The starting design is a 90-residue helical minibinder that rests its first and third helices against a Cro/CI family transcriptional regulator from Undibacterium. The effects described here, structures and outcomes alike, are a structural model's predictions and have not been verified by measurement.

Target: MENLLDSKIIDKLGGTSAVAKIFDISPPSVSDWKKTGIPKARRMYLELKYPDLFSTTQPSDNCSLSPVVQ

Starting design: SLSEREIDKLAEALLDLFVEEIKKIIKKKKVKNDDEKEELKRKILKKFRKKIKKILEKKGDLSKGDKKRIIKMVMKLLEVIIDLLLKKKQ

The predicted pose of the binder on its target:
Amino acid sequence: MENLLDSKIIDKLGGTSAVAKIFDISPPSVSDWKKTGIPKARRMYLELKYPDLFSTTQPSDNCSLSPVVQ
Amino acid sequence: SLSEREIDKLAEALLDLFVEEIKKIIKKKKVKNDDEKEELKRKILKKFRKKIKKILEKKGDLSKGDKKRIIKMVMKLLEVIIDLLLKKKQ
């Protein structure tokens, strides 16, 4: 579920209040993101600035056929 | 006029609309050095500031203060995203 992953990302950043501070927006707007998902532009910012938060969801190649090699 | 939450949502819609176009512009442009990156950044920001102003002028329910706030919010995040995308391109 996209919302579950994005909710985890928000929690790792320190919760809705912490993320609202990062983006200088209202906390209810960030709370909405836990339900609807992080907006594309905000998600792109987070992926670029905090890549470690997305390490399990960013395979090194663009092909999803082999996201994990065991 | 608009609540803070509604202003945030409008800014998010504008950001989402523009970020894909910005990625395409940066991906397709050849930039050789930091001076060319800064010039491309300036051109992109100028272009999208104009686009935002035009979109907001068509919305009849926005105060002048609301328009300035939305422009400031959108442009602040676009600038950072452009910087990060240009660094990644190298």

The binder's helix 1 makes mostly polar contacts, running from the target's Ser26, Ser29 and Asp32 past Pro39 to Lys40 and Arg42. Helix 3 is greasier, laying leucines, a valine and an isoleucine against the target's Phe23, Ala41, Tyr45 and Leu48. Each variant is built on the best design so far, called the reference, and compared with it. Substitutions always refer to the binder.

When it comes to p.Val80Ile/p.Ile81Val, predicted binding gets much worse. In the reference, both helix 3 residues lean on the target's Tyr45, and Ile81 also reaches Ala41. The swap merely moves a methylene group from one position to its neighbour, yet the variant has no reliable docking arrangement. The fit here may depend on exact shape, though either substitution could be responsible.

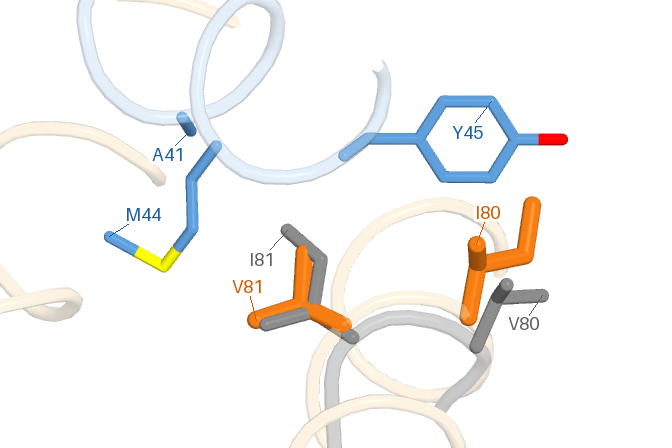
Close-up of p.Val80Ile/p.Ile81Val laid onto the reference pose, with old side chains in gray, new ones in orange and the target's Ala41, Met44 and Tyr45 in blue. The close-ups each come from a single predicted structure, whose polar contacts are dashed; the text counts only contacts that most of the models share.

For the p.Lys9Arg variant, the modelled interface binds about the same. Lys9 on helix 1 forms a salt bridge with the target's Asp32, and arginine forms it too. Either long, positive side chain appears to serve, and the reference keeps its lysine.

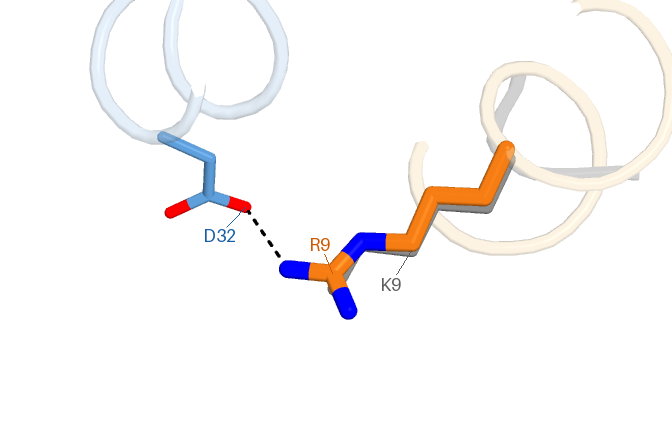
The p.Lys9Arg substitution beside the target's Asp32.

Predicted binding after p.Arg5Leu: essentially unchanged. Arg5, early in helix 1, lies against the target's Pro28 and pairs with Asp32. Leucine gives up the charge pair but touches Pro28 and Ser29, while the binder's Lys76 picks up a salt bridge with the target's Asp24. These gains may offset the loss, or the original bridge may be worth little.

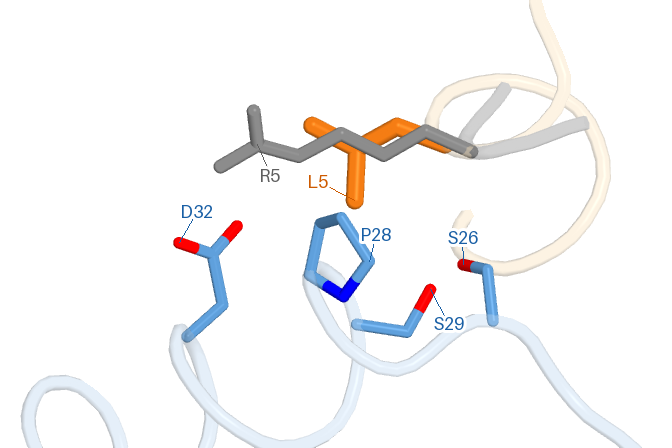
The p.Arg5Leu substitution with the target's Ser26, Pro28, Ser29 and Asp32.

Upon p.Glu4Phe/p.Asp16Phe, the complex is expected to form far less readily, and the model finds no convincing placement for the binder. Both acids sit on helix 1, where Glu4 touches the target's Ser26 and Asp16 hydrogen-bonds to the backbone of Lys40 and Ala41. A phenyl ring cannot accept those bonds, which makes position 16 the likelier culprit, although the paired change cannot establish that.

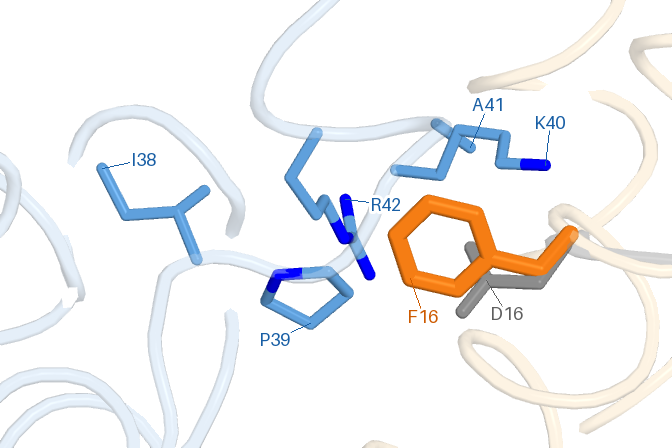
The p.Asp16Phe substitution laid onto the reference pose, near the target's Pro39, Lys40 and Ala41.

Now, with p.Glu12Phe, computed binding gets much worse. Glu12, in the middle of helix 1, sits against the target's Pro39 and Arg42 and forms a salt bridge with the latter. With phenylalanine there, no dependable complex emerges. A bulky, nonpolar ring is probably a poor match for a site that offers polar partners.

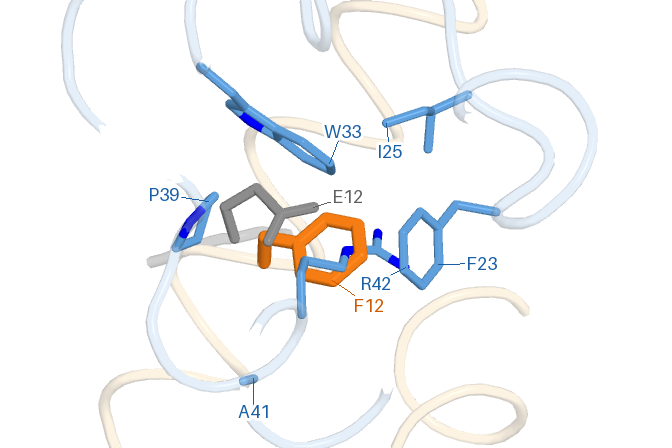
The p.Glu12Phe substitution laid onto the reference pose, among the target's Trp33, Pro39 and Arg42.

For the p.Asp8Gly/p.Glu12Leu variant, the interface is predicted to bind far worse, with no settled pose. Asp8 on helix 1 normally touches the target's Ile25 and hydrogen-bonds to Ser29 and to both the side chain and backbone of Ser26. Glycine removes the carboxylate behind that network and tends to loosen helices, while leucine takes away the neighbouring acid at position 12. Their separate costs are unknown.

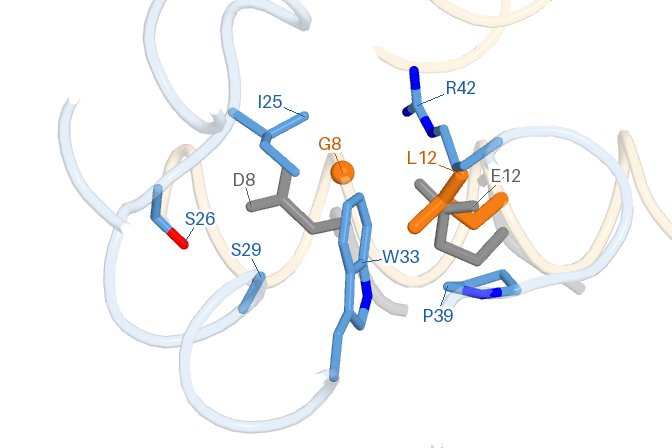
The p.Asp8Gly/p.Glu12Leu pair laid onto the reference pose, with the target's Ser26, Ser29, Pro39 and Arg42.

Modelled binding after p.Leu15Arg: sharply reduced. Leu15 on helix 1 rests against the target's small Ala41, and the arginine variant cannot be docked with any certainty. A long, charged side chain may be hard to accommodate in this spot, particularly with the target's positive Arg42 close by.

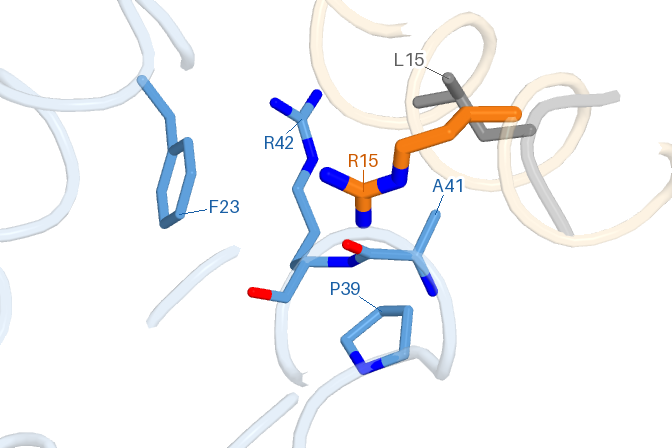
The p.Leu15Arg substitution laid onto the reference pose, near the target's Ala41 and Arg42.

Upon p.Arg5Met, the predicted complex forms about as readily. Methionine keeps arginine's contact with the target's Pro28 and lies against Asp32 without pairing with its charge. Together with the leucine result, this suggests that position 5 does not need a salt bridge. The starting design is still the reference.

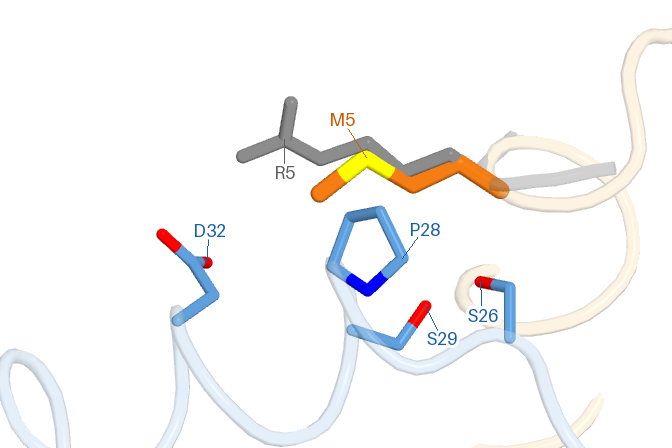
The p.Arg5Met substitution with the target's Pro28, Ser29 and Asp32.

When it comes to p.Asp8Glu/p.Lys76Leu, expected binding gets much worse, and no trustworthy pose remains. Lys76 on helix 3 only grazes the target's Asp24 in the reference, whereas Asp8 is closely engaged with Ser26 and Ser29. Glutamate keeps the charge but adds a carbon, which could push the carboxylate out of hydrogen-bonding position. Losing the lysine may also contribute.

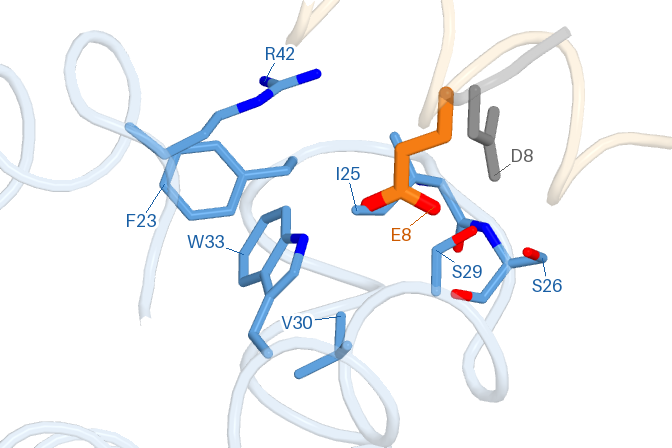
The p.Asp8Glu substitution laid onto the reference pose, with the target's Ile25, Ser26 and Ser29.

For the p.Glu20Val variant, the computed interface binds much as before. Glu20 on helix 1 forms a salt bridge with the target's Lys40, and valine retains only the packing. The binder's Lys9 also loses its bridge to Asp32, and Lys23 its contact with Met44. These interactions seem to contribute little, as is common for charged residues exposed to water.

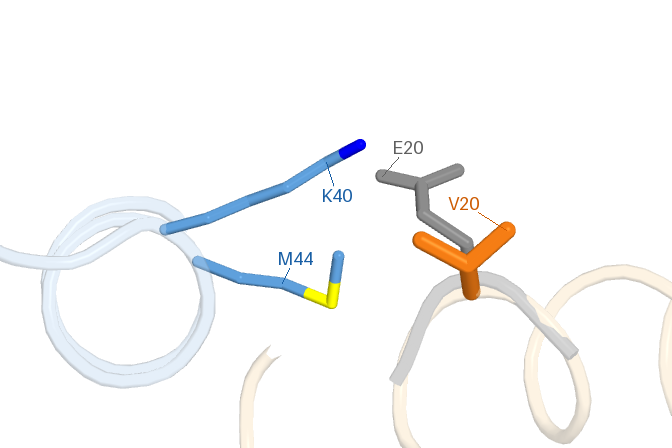
The p.Glu20Val substitution beside the target's Lys40 and Met44.

Predicted binding after p.Asp8Arg: greatly reduced, with the binder's placement left unresolved. This time position 8 changes alone. A short hydrogen-bond acceptor becomes a long, positive donor, which presumably can neither fit the same space nor reproduce the bonds to the target's Ser26 and Ser29. The earlier glycine and glutamate variants are consistent with a specific need for aspartate.

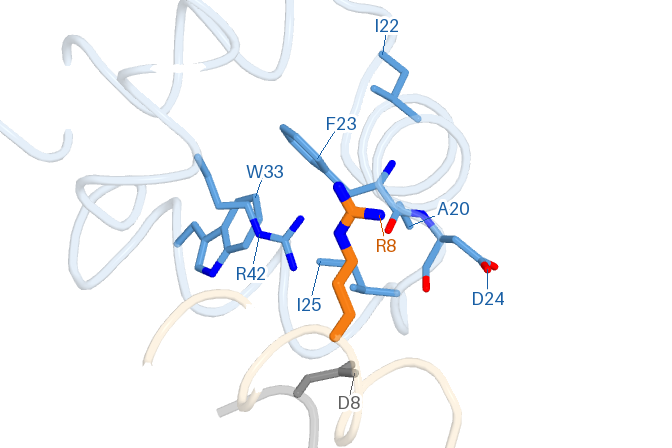
The p.Asp8Arg substitution laid onto the reference pose, near the target's Phe23, Asp24, Ile25 and Arg42.

Upon p.Val80Asp, the complex is predicted to form more readily. Aspartate lies against the target's Tyr45 just as valine did, and elsewhere on helix 3, Leu77 gains a contact with Ala41 and Leu84 one with Tyr45. The helix may be seating a little differently, but the new acid makes no salt bridge or hydrogen bond to the target that would explain the gain. This variant becomes the reference.

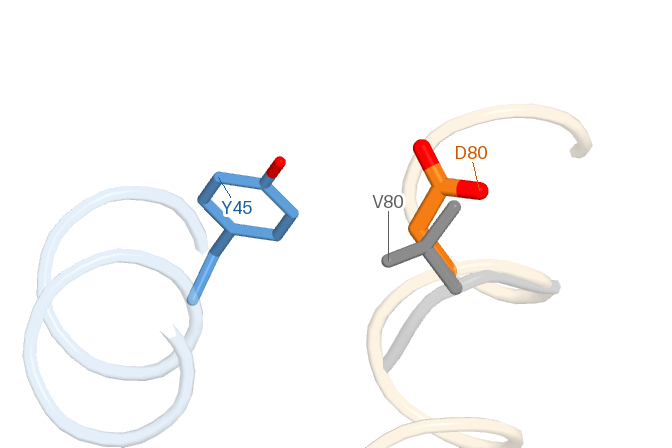
The p.Val80Asp substitution against the target's Tyr45.

Now, with p.Leu84Phe, modelled binding gets worse. In the new reference, Leu84 on helix 3 nestles among the target's Tyr45, Leu48 and Lys49, but phenylalanine touches only Leu48. The binder's Leu85 also loses Leu48, and Glu20 no longer packs against Lys40. The flat, rigid ring seems to fit less well than branched leucine, which stays.

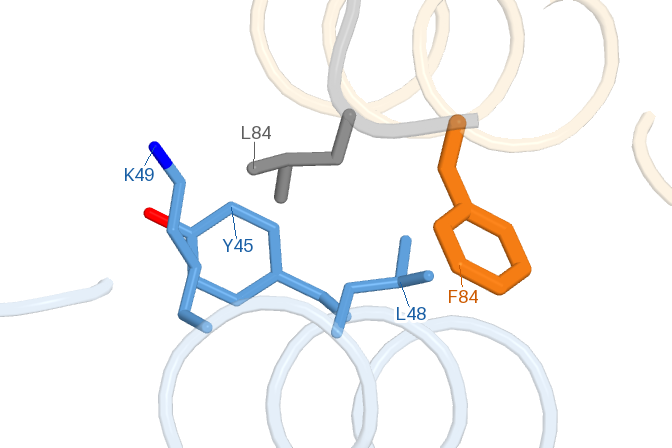
The p.Leu84Phe substitution with the target's Tyr45, Leu48 and Lys49.

For the p.Glu4Lys/p.Arg5Tyr variant, the interface is expected to bind better. Where Glu4 only brushed the target's Ser26, lysine lies along Ile25 and donates a hydrogen bond to the backbone of Asp24. Tyrosine covers Pro28 and Ser29 and replaces arginine's salt bridge to Asp32 with a hydrogen bond. Further along helix 1, Asp8 packs less against Ser29, and Glu12 leaves Arg42 to hydrogen-bond with Trp33. The combination of packing and polar contact plausibly helps, though neither substitution can be credited alone. Both pass into the reference.

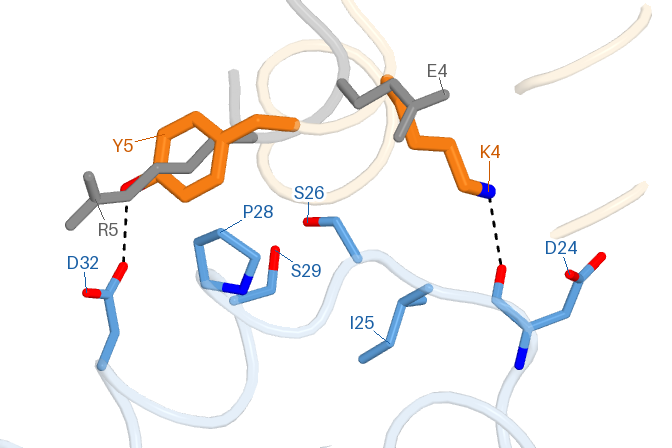
The p.Glu4Lys/p.Arg5Tyr pair with the target's Asp24, Ile25, Pro28, Ser29 and Asp32.

Computed binding after p.Met73Trp: greatly reduced. Met73 on helix 3 touches the target's Ile25. Tryptophan keeps that contact, reaches Arg42 and hydrogen-bonds to the backbone of Asp24. On helix 1, Lys4 gains a contact with Ser26 and Glu12 switches from Trp33 back to Arg42, but Asp16 loses both its packing and its backbone hydrogen bond with Lys40. The large ring may disturb how helix 1 sits, costing more than its own contacts repay.

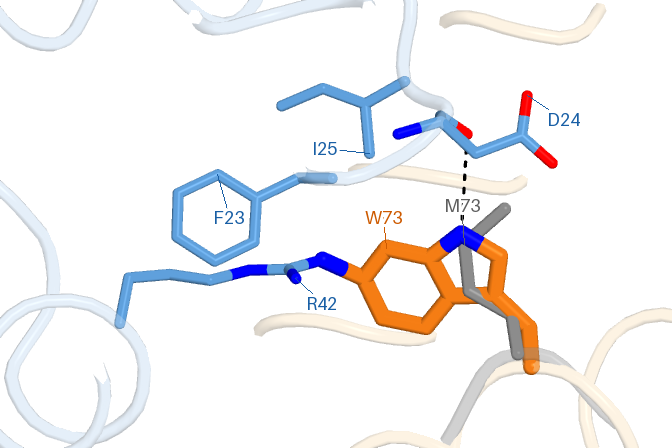
The p.Met73Trp substitution among the target's Phe23, Asp24, Ile25 and Arg42.

Upon p.Leu15Ala, the modelled complex forms more readily. In the current reference, Leu15 only skims the target's Ala41 and Arg42, and alanine just skims Ala41, so contacts do not explain the improvement. Alanine favors helices and may relieve crowding, an interpretation that also fits the poor result with arginine here. The substitution is kept.

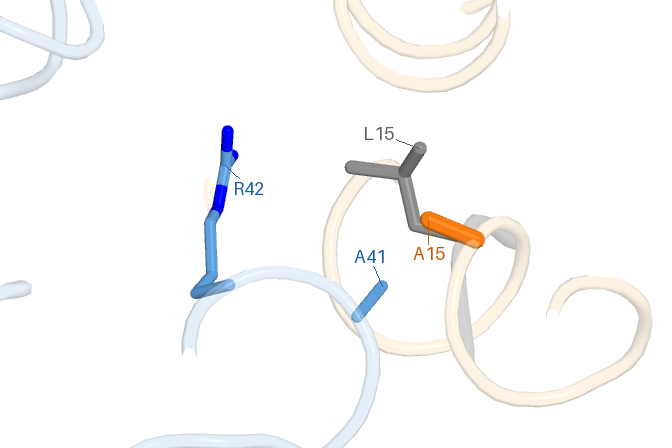
The p.Leu15Ala substitution near the target's Ala41 and Arg42.

That makes the best design overall p.Glu4Lys/p.Arg5Tyr/p.Leu15Ala/p.Val80Asp. It is predicted to bind far better than the starting design, with a confidently modelled interface.

Final design: SLSKYEIDKLAEALADLFVEEIKKIIKKKKVKNDDEKEELKRKILKKFRKKIKKILEKKGDLSKGDKKRIIKMVMKLLEDIIDLLLKKKQ

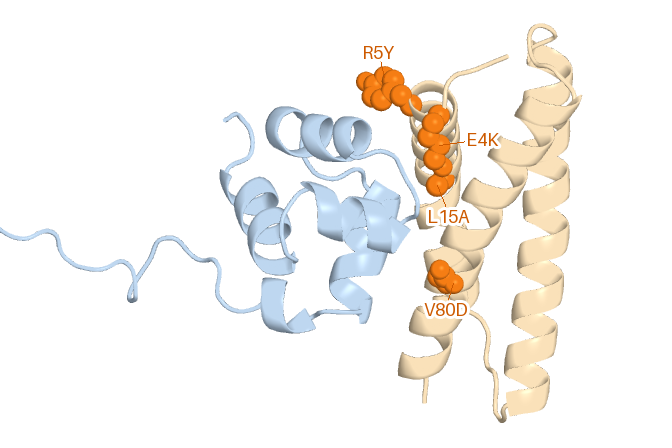
The whole final complex, with the target in pale blue, the binder in pale orange and side chains that differ from the start as orange spheres.

For this target, the predictions favor precisely placed acids along binder helix 1: aspartate at position 8 for the target's Ser26 and Ser29, glutamate at 12 within reach of Trp33 or Arg42, and probably aspartate at 16 for the backbone of Lys40 and Ala41. Lysine at 4 and tyrosine at 5 are favored as a pair over the stretch from Asp24 to Asp32, and position 15 does best with a small side chain. Position 9 accepts lysine or arginine, and the salt bridges from positions 5 and 20 appear dispensable.

On helix 3, the predictions favor flexible methionine at 73 and aliphatic residues at 77, 81, 84 and 85 against the target's Phe23, Ala41, Tyr45 and Leu48, with aspartate preferred to valine at 80. The changes to avoid are arginine at 8 or 15 and aromatic rings at 12, 73 or 84, where added bulk is predicted to weaken binding even when it brings new contacts.